Student: The target is a bacterial YqgF/RNase H-like domain-containing protein.

Target sequence: MKKIISCDVGTKFHGFALSDSSQKFVVKSWTKRILDSSSDLICSEAVDNDVSLIAIGLPMRMSGGDSDMSIHVKSIAKKLKKRGFEVFFVDERLTTDRSLDTDERNKKSAELILEIALKKKEYQDRLLD

Starting nanobody: QVQLQESGGGLVQPGGSLRLSCAASGDVKKIVTVGWYRQSPGKQRELVATIVNGRSTNHVYSVKGRFTISRENAKNAWYLQMNSLKPEDTGVYYCHALGVYDNESWGQGTQVTVSS

Backbone model:
Amino acid sequence: MKKIISCDVGTKFHGFALSDSSQKFVVKSWTKRILDSSSDLICSEAVDNDVSLIAIGLPMRMSGGDSDMSIHVKSIAKKLKKRGFEVFFVDERLTTDRSLDTDERNKKSAELILEIALKKKEYQDRLLD
Amino acid sequence: QVQLQESGGGLVQPGGSLRLSCAASGDVKKIVTVGWYRQSPGKQRELVATIVNGRSTNHVYSVKGRFTISRENAKNAWYLQMNSLKPEDTGVYYCHALGVYDNESWGQGTQVTVSS
């Protein structure tokens, strides 16, 4: 199977988490400062970790409509898809942990995004076999 | 910047096989996606197959099961194995690379001719 990288898109930093090759476990998480471009950073981290599948948190409004950040995330996803990555969204409305400070929050958010993505892939794989 | 050089084209009979090679130089570590495109006379250049980060492959329907895109372990060369070739596969085949910074490079092309 292919590893999945998840991204919690931020304004100054991105949070990342990486799965194992069996798509069962989160094996690490980290943050990176955005120097130039949100999409370029995500691409670079995916390449460095030998990943072609990207899960991105989509921060919709609780009402279900787009926020400014969700529009930004969709623009990033379009740029990643243009480069050939497979990109899918994870709804972030219920993934935020308000008890953590900024750095730990970014890592934890990326881990939760990845865990949701892995559970969806596991369910889909069972249905196809 | 990345420079691409194709090789391996030629004349082959229907049902035959060829392996195209795409050698890359420069910032090869920054390559995200490599694709093979082909152009028949009088037609637009069309996608044949892609490989993302050496992991995810995609082949257009007309070549699925006959062609296989792959990456060399050292990340500086890519291959298109073409089996069960048909006359409609005739054309100039181009290697294309997309980089991390949305930068792209094209090779100069290699001719594949399938004819009895």

Tutor: All structures and outcomes here are computed predictions, not measurements, and real binding may differ.

Student: What do Thr33Gln, Asn53Glu and Asp102Tyr do to the starting binder?

Tutor: Predicted binding is reduced. Originally, binder Thr33 and Asn53 hydrogen-bond to the target's backbone, and Asp102 forms salt bridges with target Lys82 and Arg83. The variant cannot be placed reliably, so its contacts are unknown, but Glu53 may be repelled by target Asp50.

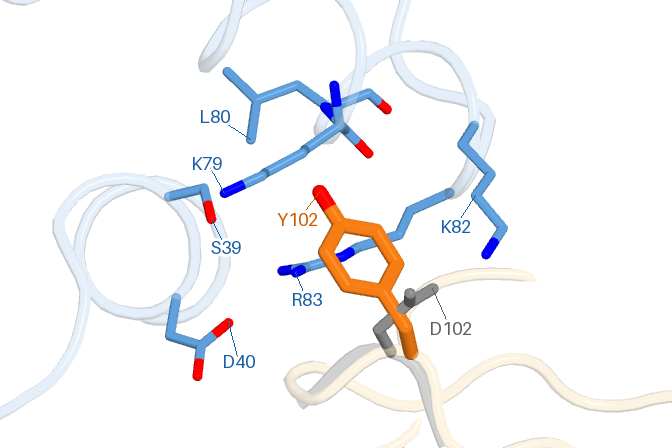
Asp102Tyr overlaid on the starting pose near target Lys82 and Arg83, with the old side chain gray, the new one orange and target residues blue. The close-ups each come from a single predicted structure, whose polar contacts are dashed; only those that persist from model to model count as bonds in the text.

Student: So the start remains the template, our best design so far. What about Lys29Met, Val52Leu and Asp102Glu?

Tutor: This scores below the template. Binder Lys29 only grazes target Val47, while Val52 rests against target Ser52, Gly84 and Phe85. Leucine and glutamate keep the old chemistry but add length. Without a dependable pose, the cause stays open.

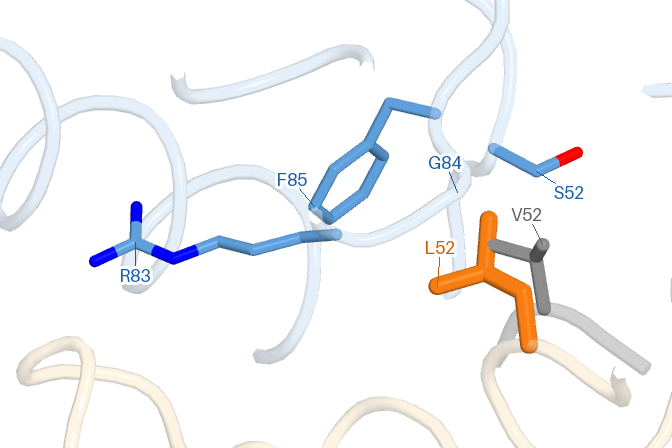
Val52Leu beside target Ser52, Gly84 and Phe85.

Student: And Ser56Arg with Asp102Ile?

Tutor: Predicted binding is greatly reduced. Binder Ser56 hydrogen-bonds to target Lys2 and Ser52, and the new contacts are uncertain. Isoleucine cannot replace Asp102's salt bridges, which may contribute.

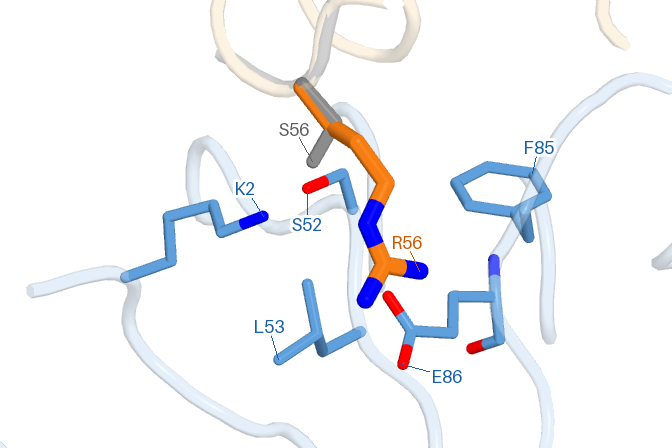
Ser56Arg overlaid on the template's pose near target Lys2, Ser52 and Glu86.

Student: What if Ser56Arg comes with Arg55Val?

Tutor: Predicted binding is improved, making this the template. In CDR2, binder position 55 gives up a salt bridge with target Asp50, and the valine only brushes that residue and target Ser52. Arg56 trades serine's hydrogen bonds for one to the backbone of target Gly84, despite lying near the target's positive Lys2. Its longer reach may help, though neither swap is tested alone.

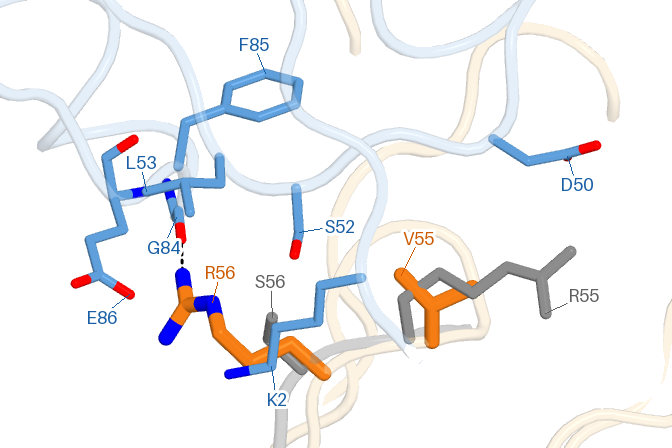
Ser56Arg and Arg55Val with target Lys2, Asp50, Ser52 and Gly84.

Student: From there, how do Val52Arg, Asn53Tyr and Asp102Glu fare?

Tutor: They score far below the template, with no trustworthy pose. Binder Val52 sits against target Gly84 and Phe85, and Asn53's amide bonds to the backbone of target Ala46 and Val51. Two much larger side chains could crowd this close approach.

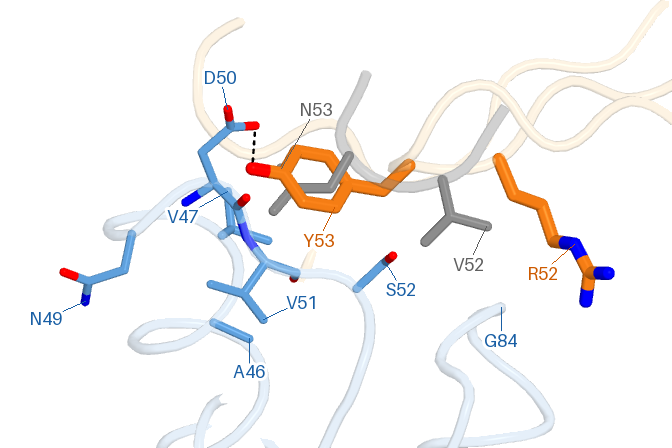
Asn53Tyr and Val52Arg near target Ala46, Asp50, Val51 and Gly84.

Student: The next round pairs Lys30Arg with Asp102Tyr. What happens?

Tutor: Predicted binding is sharply reduced. Binder Lys30 hardly reaches target Ser44, whereas Asp102 pairs with target Lys82. Tyrosine removes that charge pairing, but with no reliable placement, the contacts cannot settle the cause.

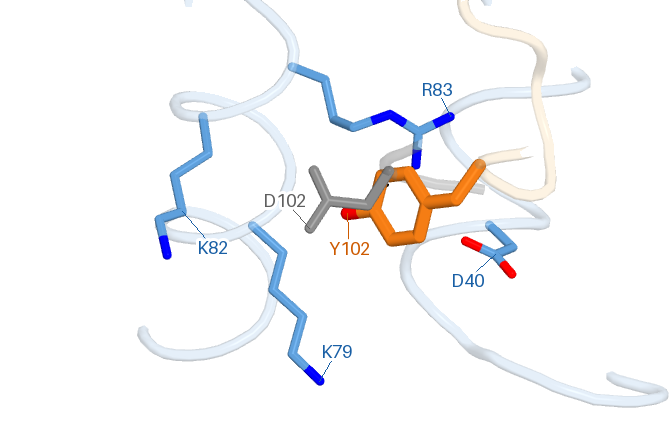
Asp102Tyr near target Asp40, Lys79, Lys82 and Arg83.

Student: How about Asn53Arg and Arg56Tyr?

Tutor: The pair scores far below the template. Both original binder residues hydrogen-bond to the target's backbone, Asn53 at Ala46 and Val51, and Arg56 at Gly84. Where the replacements sit is unclear, but such bonds depend on distance and angle, and new shapes may break them.

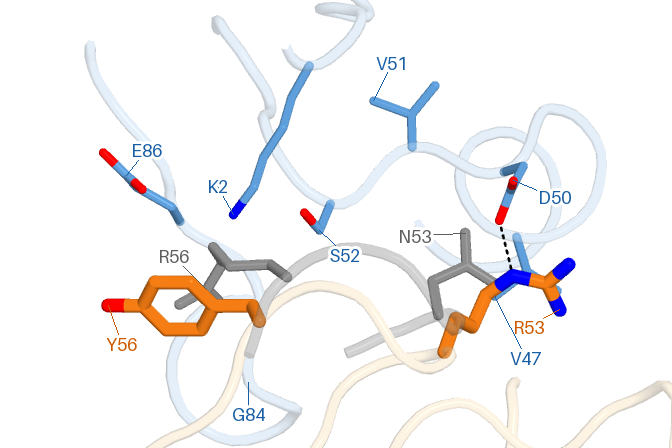
Asn53Arg and Arg56Tyr with target Lys2, Asp50, Val51 and Gly84.

Student: And Asn53Ile with Leu98Phe?

Tutor: Predicted binding is strongly reduced, and the pose is unresolved. Isoleucine is near asparagine's size, but its side chain cannot hydrogen-bond. Binder Leu98 leans on target Arg83, where a ring might fit poorly. Either swap could be responsible.

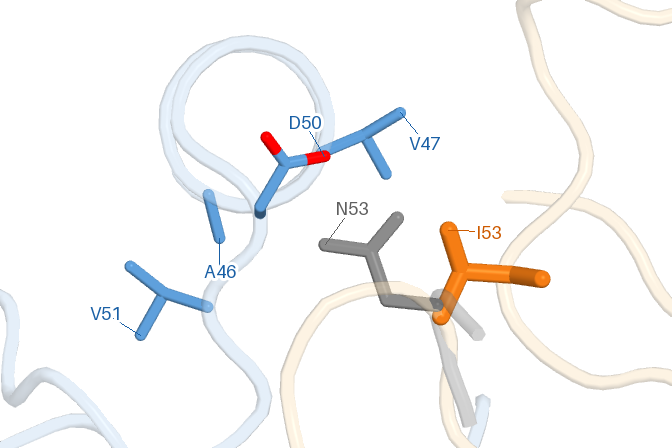
Asn53Ile overlaid on the template's pose beside target Ala46, Val47, Asp50 and Val51.

Student: What comes of Lys29Ile, Val52Leu and Tyr101Lys?

Tutor: This round scores below the template. Binder Ile29 has no stable contact, Leu52 keeps valine's partners, and position 101 exchanges packing against target Asp40 for a salt bridge with target Asp36. Elsewhere, binder Lys30 gains bonds to target Ser44 and Asp48, while Asp102 loses its hold on target Lys82. The losses may outweigh the gains, so new salt bridges are no guarantee.

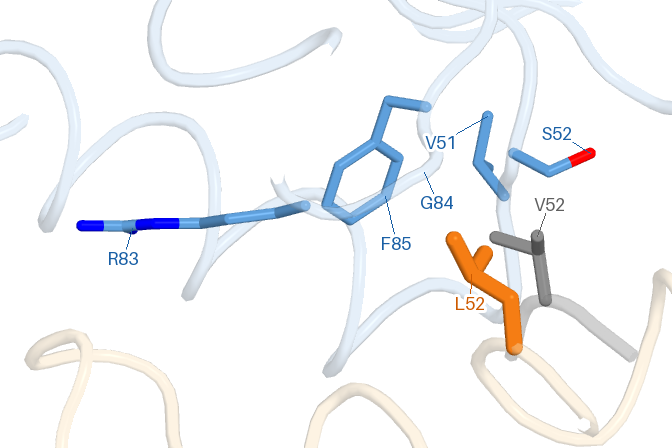
Val52Leu among target Val51, Ser52, Gly84 and Phe85.

Student: What about Asn53Arg with Arg56Glu?

Tutor: Predicted binding is greatly reduced. Glutamate might seem to suit the target's nearby Lys2, but no dependable pose supports that pairing. Disturbing the backbone hydrogen bonds made by binder Asn53 and Arg56 is again a plausible cost.

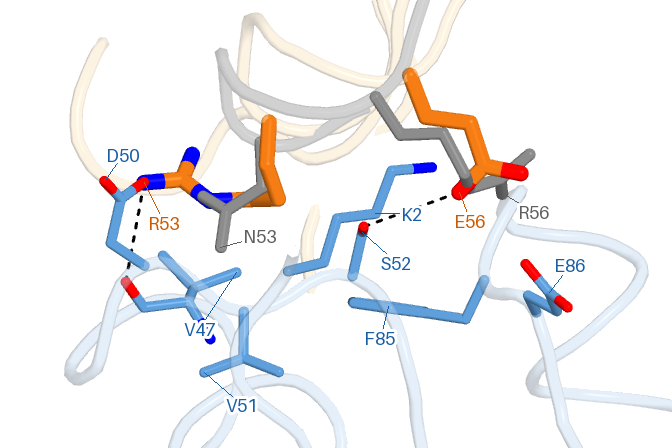
Asn53Arg and Arg56Glu near target Lys2, Asp50 and Glu86.

Student: And Tyr101Phe plus Asp102Phe, in CDR3?

Tutor: They score far below the template. Binder Tyr101 lies against target Asp40, and Asp102 bridges to target Lys82. The new contacts are unknown, but losing a hydroxyl and a charge may leave the loop too nonpolar for these partners.

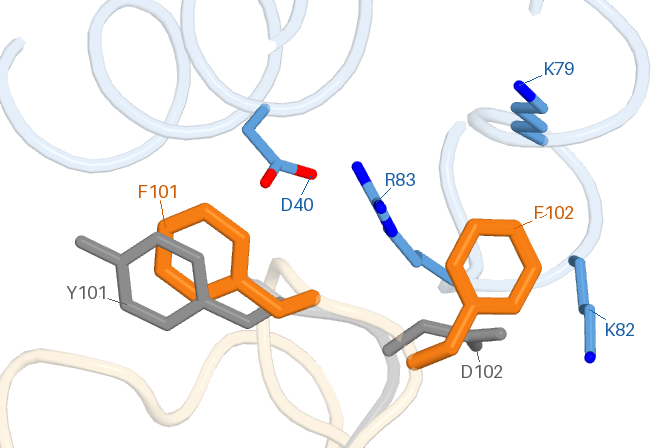
Asp102Phe and Tyr101Phe overlaid on the template's pose near target Asp40, Lys82 and Arg83.

Student: How do Val55Leu and Val100Tyr compare?

Tutor: Predicted binding is heavily reduced, with no clear placement. Binder Val55 makes only glancing contact, but Val100 nestles against target Cys43 and Ser44 while its backbone bonds to target Arg83. A bulky tyrosine there is the likelier problem, though that is an inference.

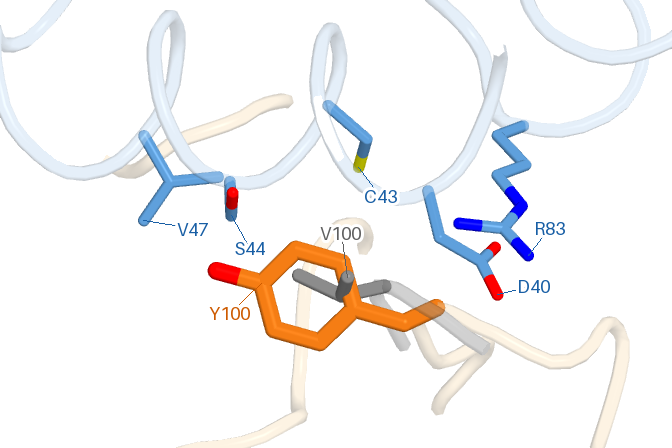
Val100Tyr with target Cys43, Ser44, Val47 and Arg83.

Student: What follows from Lys29Phe and Thr33Ile, in CDR1?

Tutor: The variant scores far below the template, and its pose is uncertain. Binder Lys29 is peripheral, whereas Thr33 hydrogen-bonds to the backbone of target Arg83. Isoleucine keeps threonine's branching but lacks its hydroxyl, which may explain part of the drop.

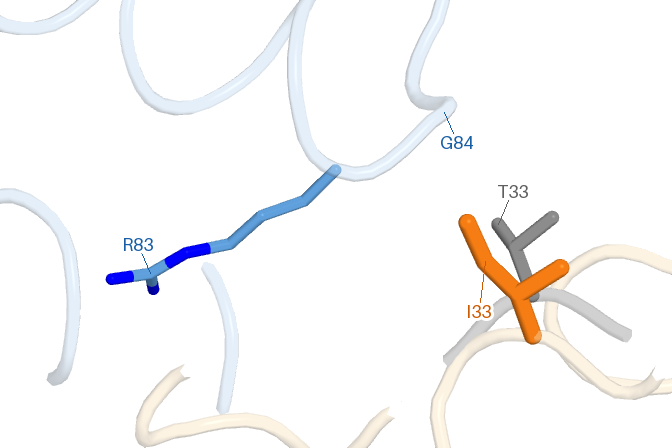
Thr33Ile beside target Arg83 and Gly84.

Student: What about Lys30Arg, Leu98Ile and Asp102Tyr?

Tutor: Predicted binding is improved, and all three enter the template. Where lysine hardly made contact, binder Arg30 hydrogen-bonds to target Ser44 and forms a salt bridge with target Asp48. Ile98 still leans on target Arg83. Tyr102 replaces a salt bridge with packing against target Lys82 and Arg83, whose long side chains can lie along a ring. Binder Arg56 also loses its close like-charge approach to target Lys2.

Without Leu98Ile, the other two swaps score far below the same template, so isoleucine makes the difference in this combination. Its branching may help seat CDR3, although its unchanged partner does not reveal how.

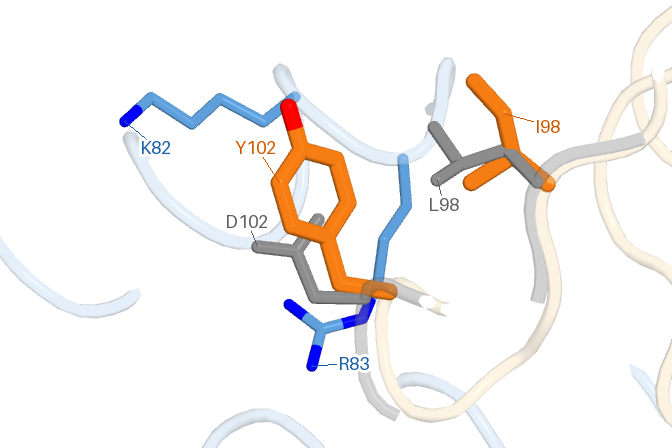
Asp102Tyr and Leu98Ile with target Lys82 and Arg83.

Student: And Gly99Ser with Glu104His?

Tutor: This scores above the template, and both swaps are kept. Binder position 99 just skims target Arg83 before and after, and position 104 has no lasting target contact either way. The contacts do not explain the gain, though serine might restrain the loop more than glycine does.

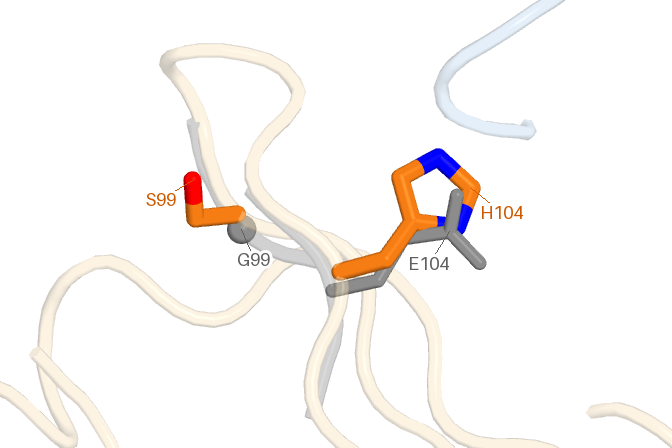
Gly99Ser and Glu104His, with no target residue near enough to draw.

Student: Which design is best overall?

Tutor: That one, carrying Lys30Arg, Arg55Val, Ser56Arg, Leu98Ile, Gly99Ser, Asp102Tyr and Glu104His. It scores far above the start, and its interface is predicted with moderate confidence.

Final sequence: QVQLQESGGGLVQPGGSLRLSCAASGDVKRIVTVGWYRQSPGKQRELVATIVNGVRTNHVYSVKGRFTISRENAKNAWYLQMNSLKPEDTGVYYCHAISVYYNHSWGQGTQVTVSS

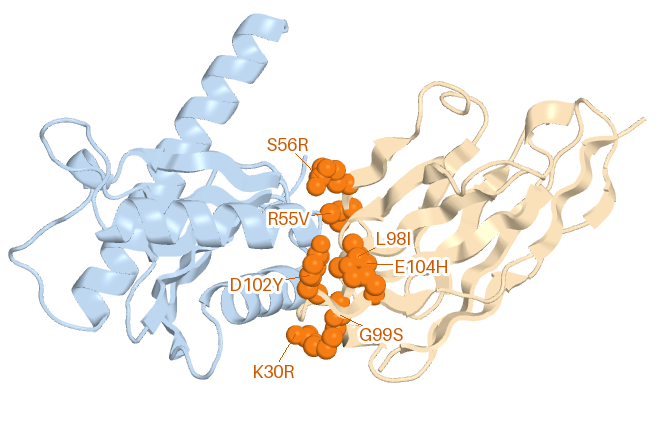
The final complex, with the target pale blue, the binder pale orange and side chains that differ from the start as orange spheres.

Student: So what does this target want from a binder?

Tutor: The predictions favor hydrogen bonds to the target's backbone from binder Thr33, Asn53 and Arg56. Compact binder valines at 32, 52 and 100 cover the target surface around Cys43, Val47 and Phe85. Positive binder residues, Arg30 and framework Lys75, meet target Asp48 and Asp50 respectively. Against target Lys82 and Arg83, the favored pairing is a branched Ile98 with an aromatic Tyr102.

They argue against replacing binder Thr33 or Asn53, enlarging Val52 or Val100, or changing Asp102 while leucine remains at 98. Those swaps always come with others, so each warning is tentative for any single position.